# Mutations in an antibody Fv directed at a DUF3892 protein

The site on this DUF3892 domain-containing protein from Bacilli set acidic side chains among exposed aromatic and aliphatic ones. A binder therefore had to cover nonpolar surface while offering polar partners to the carboxylates it shielded from water.

Target sequence: MIYADKITFNRGDEKRLETIVRIHLFSTSGEGISGWYYKEDINEWLHENSYKIVVYIDPYPELIPVDGDNVKYVRSSKDDTEEDNLLKLDTYYEKQ

Starting Fv: VH: QVQLVQSGAEVKKPGASVKVSCKGSGYTSKIVYYHWVRQAPGQRLEWIGEIYFRYGDTKYNQKFKGRVTLTVDISASTAYMELSSLRSEDTAVYYCARNEMGVPEIIWGQGTLVTVSS VL: DVVMTQSPLSLPVTPGEPASISCRSSQSLLYRTGNNQLNWYLQKPGQSPQLLIYGASNRASGVPDRFSGSGSGTDFTLKISRVEAEDVGVYYCMQDLQDPRTFGQGTKVEIK

All structures and outcomes were computed, and none was tested experimentally. Binder residues are prefixed HC (heavy chain) or LC (light chain) and numbered sequentially along each chain; unprefixed residues belong to the target. Each variant was compared with its parent, the best design up to that point.

## HC M101L + LC Q37E

Predicted affinity fell with HC M101L + LC Q37E. In CDR-H3, leucine met L25, Y37 and W45 as methionine had. In CDR-L1, glutamate lost the glutamine's hydrogen bond to S34, and LC R32 left F26. The light-chain losses offered a possible cause, although the mutations were not separated.

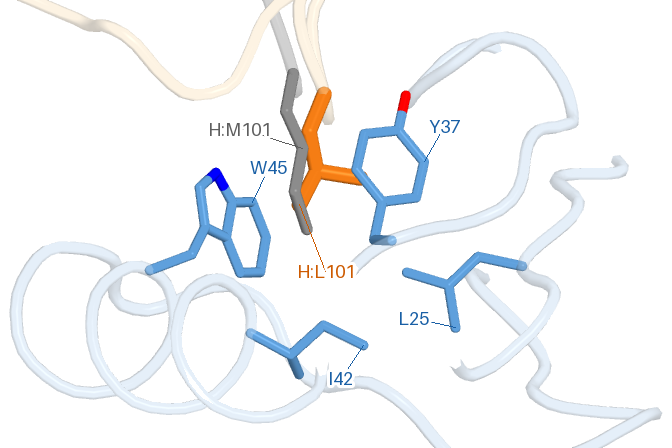
HC M101L is shown beside L25, Y37, I42 and W45, with the old side chain gray, the new one orange and target residues blue. These views use one predicted model apiece and draw its polar contacts as dashes; a bond that most other predictions lack is treated as absent in the text.

## LC Y31F + LC R32S

LC Y31F + LC R32S gave a far poorer predicted binder. In the parent's CDR-L1, the tyrosine hydrogen-bonded to D5, K6 and H24, while the arginine formed a salt bridge with D5 and lay against F26 and Y56. The variant could not be placed reliably, plausibly because both hydroxyl and positive charge were gone.

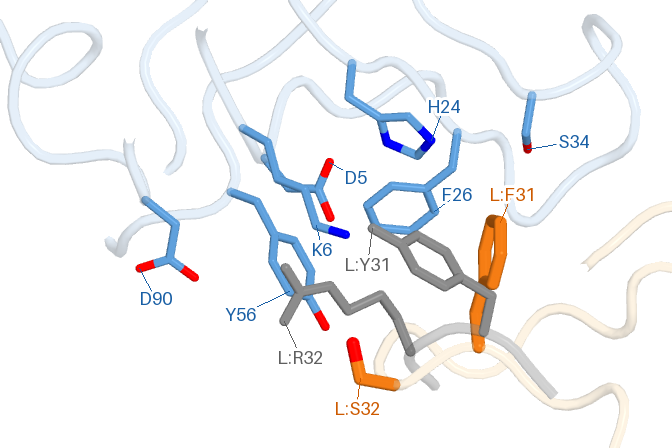
LC Y31F + LC R32S is overlaid on the parent's pose near D5, K6, H24, F26 and Y56.

## HC Y55A + HC N99M

Computed binding went down sharply with HC Y55A + HC N99M. HC Y55 in CDR-H2 had rested against Y38, whereas HC N99 in CDR-H3 only grazed I33. No dependable binding geometry emerged; lost aromatic packing was one possible reason.

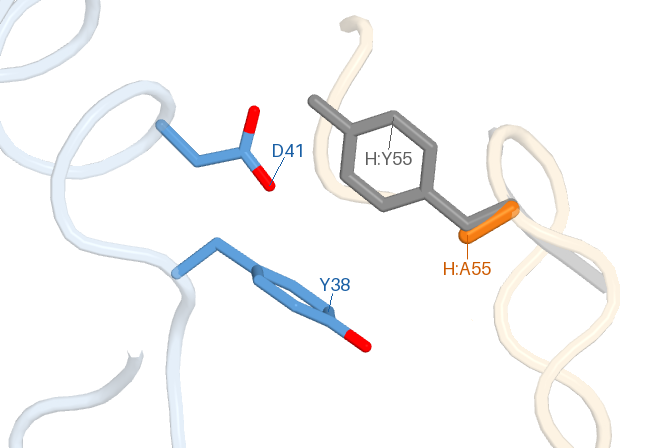
HC Y55A is superimposed on the parent's pose beside Y38 and D41.

## LC N35A

LC N35A decreased predicted affinity. This CDR-L1 asparagine had contacted F26 and hydrogen-bonded to the S27 backbone, but alanine merely brushed T28. Packing of LC Y31 against D5 and LC R32 against F26 also disappeared, suggesting that the amide helped seat the loop.

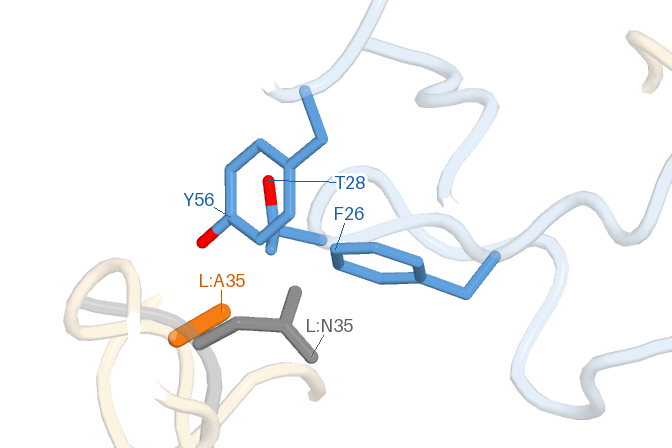
LC N35A appears near F26, T28 and Y56, with the parent laid onto the variant's pose.

## HC R54K + HC Y55I

HC R54K + HC Y55I was expected to reduce affinity greatly. The CDR-H2 arginine had formed salt bridges with helix residues D41 and E44, next to the tyrosine's contact with Y38. The variant's placement was uncertain, so retaining a positive charge was apparently insufficient when both guanidinium and ring were removed.

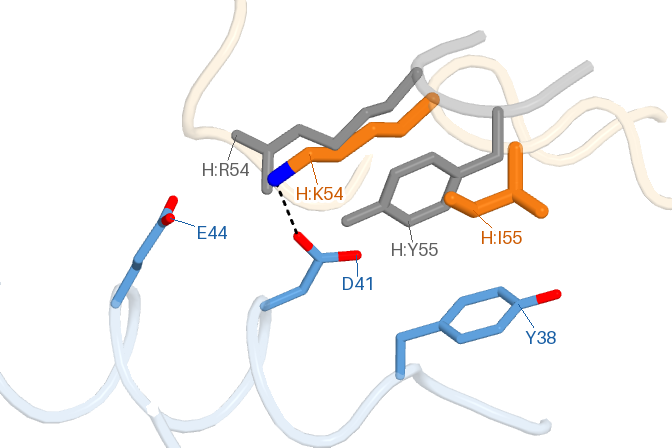
HC R54K + HC Y55I is shown with Y38, D41 and E44.

## LC Q37L

With LC Q37L, predicted affinity fell steeply. Leucine could not reproduce the glutamine's hydrogen bond to S34, but the modelled complex was too uncertain to show whether this explained so large an effect.

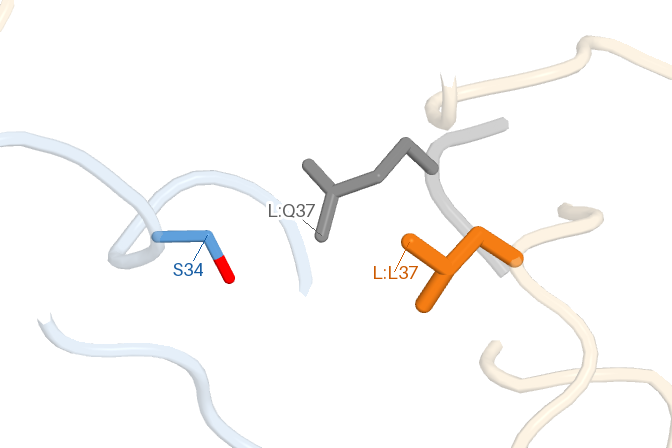
LC Q37L is shown next to S34.

## HC M101F + LC T33E

Predicted affinity rose with HC M101F + LC T33E, and both mutations were carried forward. Phenylalanine retained L25, Y37 and W45 and also reached I33. In CDR-L1, threonine had skimmed T28 and Y56, whereas glutamate packed against F26 and Y56 and hydrogen-bonded to the latter. Framework residue LC Y54 gained contact with G32. Fuller nonpolar packing, the new hydrogen bond or both could have contributed.

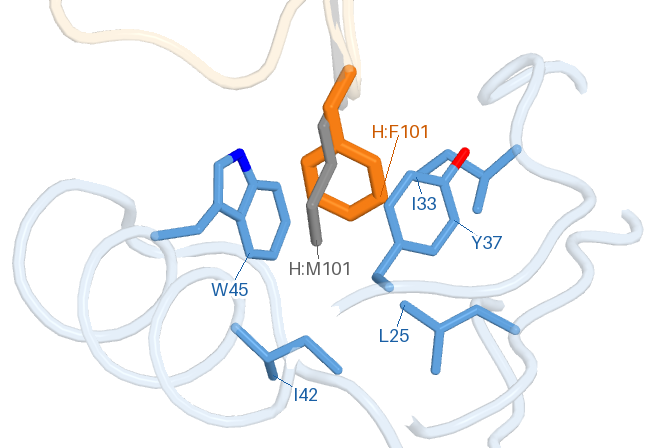
HC M101F is shown among L25, I33, Y37, I42 and W45.

## HC R54Y + LC R32H

HC R54Y + LC R32H caused a large decrease in predicted affinity. Tyrosine made no persistent contact where arginine had paired with D41 and E44. Histidine kept the packing against F26 and Y56 but replaced the D5 salt bridge with a hydrogen bond. A new salt bridge between HC D57 and R22 apparently did not compensate.

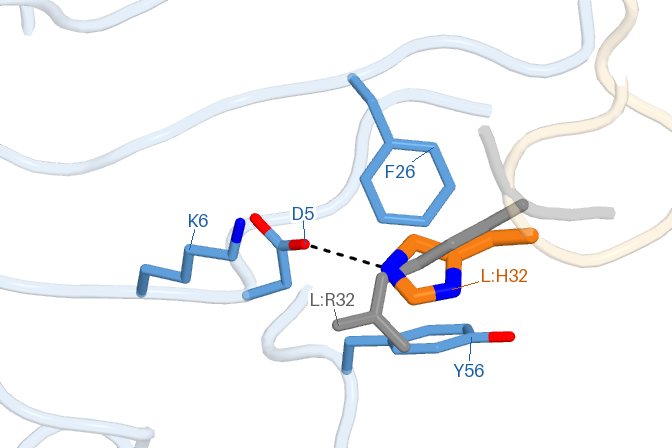
LC R32H is shown with D5, K6, F26 and Y56.

## LC Q37L on the HC M101F + LC T33E background

In this parent, LC Q37L yielded a poorer predicted binder. Glutamine and leucine both made only marginal contact with S34. LC Y54 lost G32, while the heavy chain gained packing against Y37, D41 and W45, so the contacts gave no clear explanation.

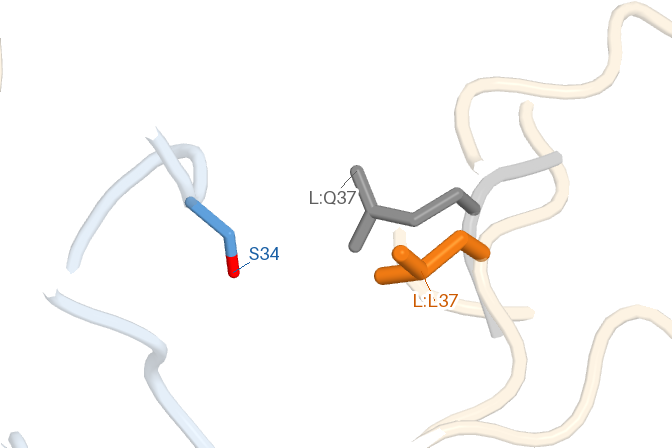
LC Q37L is drawn beside S34.

## HC S29V + HC I31F

Computed binding went down for HC S29V + HC I31F, both in CDR-H1. Neither residue at HC position 29 engaged the target steadily. Phenylalanine kept the isoleucine's contact with D41 but exchanged Y37 for E44, and HC F101 lost I33. The bulkier ring may have fitted poorly, despite a new salt bridge from HC K30 to E48.

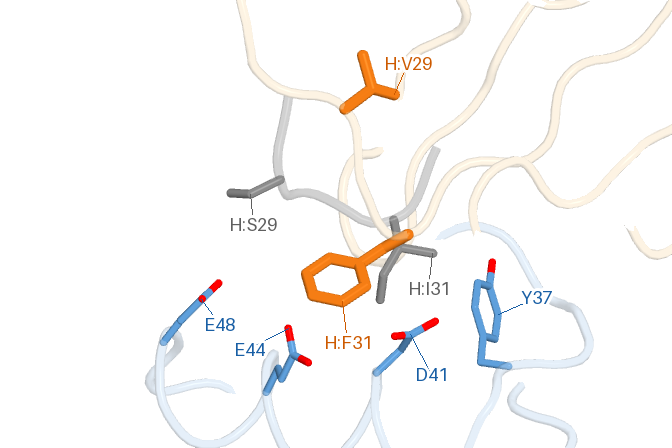
HC S29V + HC I31F is shown with Y37, D41, E44 and E48.

## HC Y34I + HC N99K

HC Y34I + HC N99K increased predicted affinity and became the parent. Neither position, in CDR-H1 and CDR-H3 respectively, had a stable target contact before or after in this comparison. HC Y33 gained packing against Y37 but lost its hydrogen bond to the W36 backbone. This exchange did not readily explain the gain.

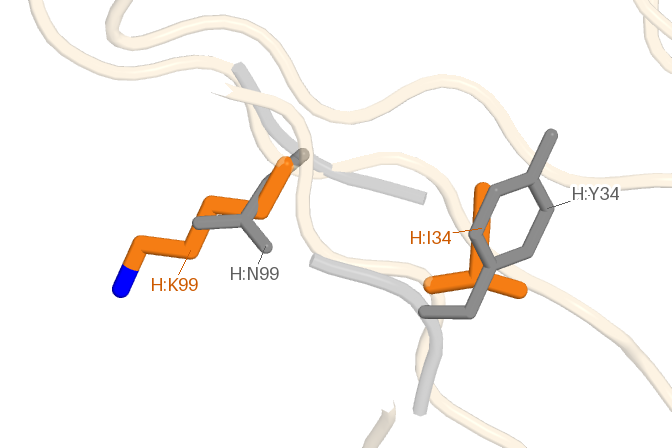
HC Y34I + HC N99K is shown with no target residue close enough to draw.

## HC K30D

HC K30D was expected to enhance affinity and was retained. Neither side chain at this CDR-H1 position held a target contact. However, HC Y33 regained its bond to W36, HC Y52 packed against Y37 and HC R54 against D41, while LC Y31 lost its hydrogen bond to H24. The benefit was probably indirect, perhaps through loop positioning.

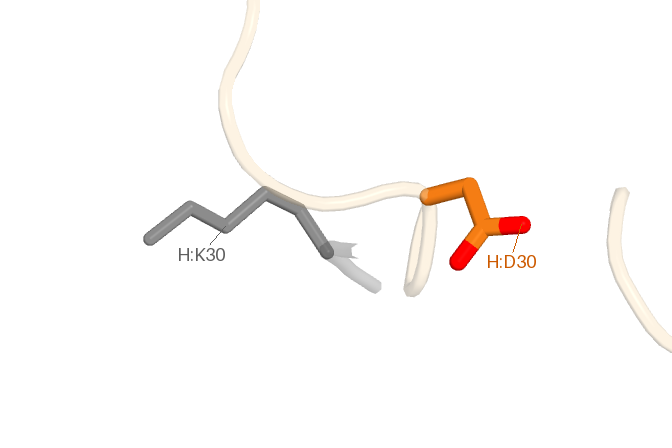
HC K30D is shown without target residues, none lying near enough.

## HC Y52F + LC R32I

Predicted affinity fell markedly with HC Y52F + LC R32I. In CDR-H2, phenylalanine kept Y37 but lost the tyrosine's packing against Y38 and D41 and its hydrogen bond to D41, which HC Y55 now engaged. Isoleucine preserved the arginine's packing without the D5 salt bridge. A hydrogen bond from HC K99 to the G32 backbone, seen in this parent, also vanished. Both mutations removed a carboxylate partner, a likely source of the penalty.

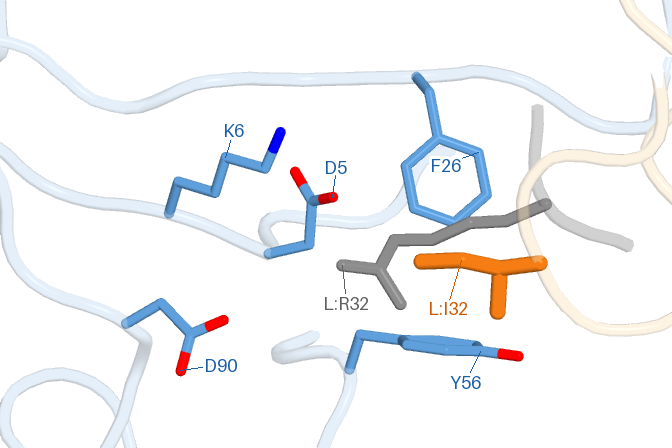
LC R32I is shown with D5, K6, F26, Y56 and D90.

## HC Y52L

HC Y52L produced a poorer predicted binder. Leucine touched only Y38, giving up Y37 and the hydrogen bond to D41. HC Y55 again engaged D41, but HC Y33, HC R54 and HC F101 each lost some packing, suggesting that tyrosine also supported the surrounding interface.

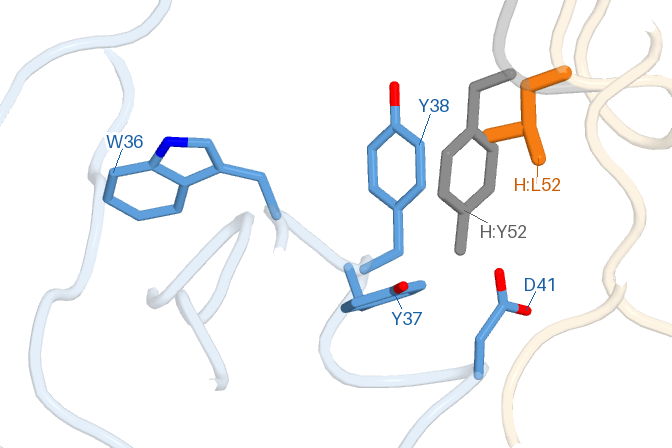
HC Y52L is shown beside W36, Y37, Y38 and D41.

## HC Y52W + HC F101M

For HC Y52W + HC F101M, computed binding went down substantially. Tryptophan spread over R22, W36, Y37 and Y38 but surrendered D41 to HC Y55. Methionine lacked the phenylalanine's contacts with L25 and I33. Either the lost tyrosine hydrogen bond or the thinner hydrophobic packing could have been responsible.

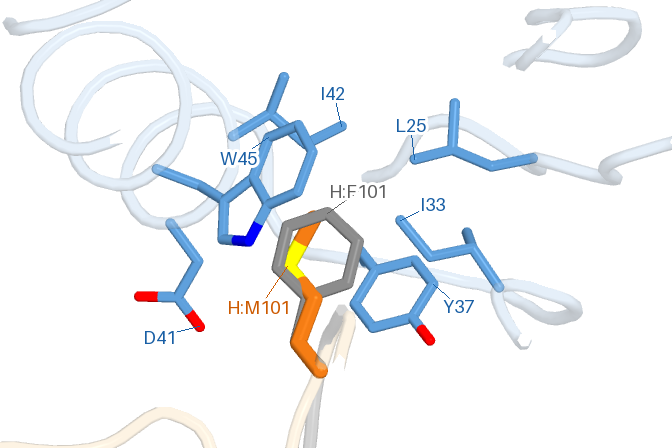
HC F101M is shown among L25, I33, Y37, I42 and W45.

## HC I31L

Predicted affinity decreased with HC I31L. Leucine kept D41 but lost Y37, as did HC Y33 and HC Y52 in the case of Y37. Because these side chains are isomers, the result pointed to shape, with β-branching perhaps fitting better beside that ring.

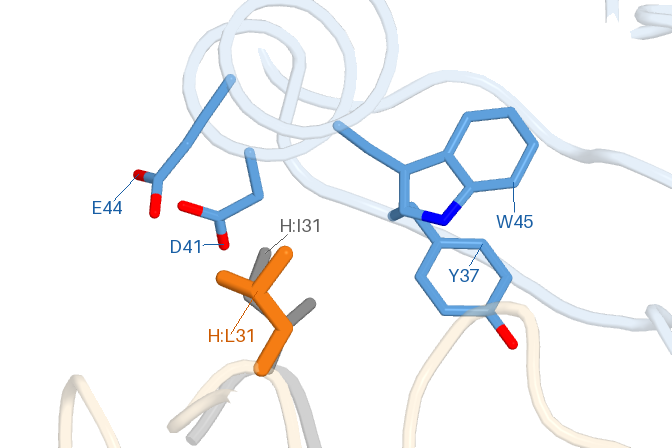
HC I31L is shown near Y37, D41, E44 and W45.

## HC R54E + LC Y31D

HC R54E + LC Y31D was expected to reduce affinity severely. The parent's arginine had paired with D41 and E44, and its tyrosine had hydrogen-bonded to D5 and K6 while covering H24 and F26. The variant had no reliable bound orientation, consistent with repulsion between the introduced carboxylates and the target's own.

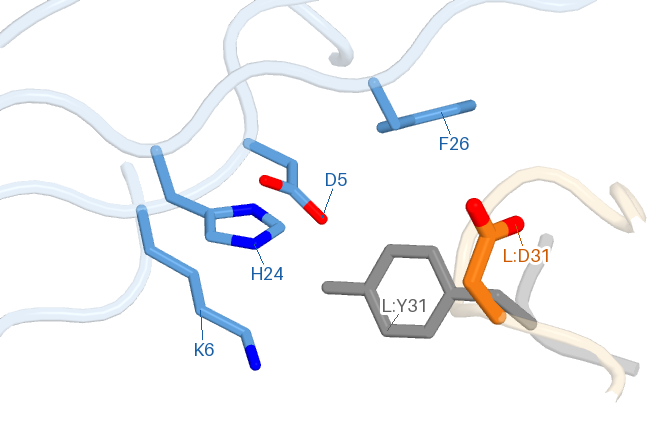
LC Y31D is overlaid on the parent's pose near D5, K6, H24 and F26.

## Resulting design and site preferences

The best design combined HC K30D + HC Y34I + HC N99K + HC M101F + LC T33E. It was a far better predicted binder than the starting Fv, and its interface was modelled with confidence.

Final Fv: VH: QVQLVQSGAEVKKPGASVKVSCKGSGYTSDIVYIHWVRQAPGQRLEWIGEIYFRYGDTKYNQKFKGRVTLTVDISASTAYMELSSLRSEDTAVYYCARKEFGVPEIIWGQGTLVTVSS VL: DVVMTQSPLSLPVTPGEPASISCRSSQSLLYREGNNQLNWYLQKPGQSPQLLIYGASNRASGVPDRFSGSGSGTDFTLKISRVEAEDVGVYYCMQDLQDPRTFGQGTKVEIK

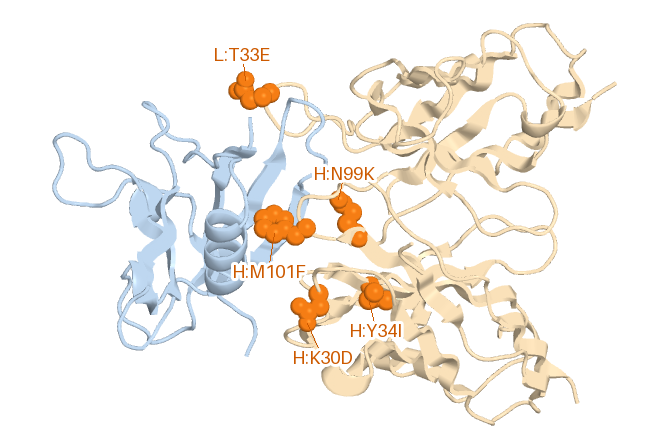
The whole final complex is shown with the target pale blue, the binder pale orange and the mutated side chains as orange spheres.

The predictions favored arginine opposite the acidic patches, with HC R54 at D41 and E44 and LC R32 at D5, although both were only mutated alongside other positions. They also favored tyrosines that combined packing with hydrogen bonding (HC Y52 and LC Y31), isoleucine at HC position 31 beside Y37, and amides at LC N35 and LC Q37 for the S27 backbone and S34. HC Y33, HC Y55 and HC D57 covered the strand from W36 to Y38.

An aromatic HC F101 in the hydrophobic patch around L25, Y37 and W45 was favored jointly with the hydrogen-bond acceptor LC E33 at Y56. HC D30 and the pair HC I34 + HC K99 appeared to help with little direct contact. The changes to avoid, by these predictions, were removing polar partners of D5, S27, S34 or D41, placing acids directly opposite the target's carboxylates, and assuming that a similar or larger hydrophobic side chain would preserve the fit around Y37.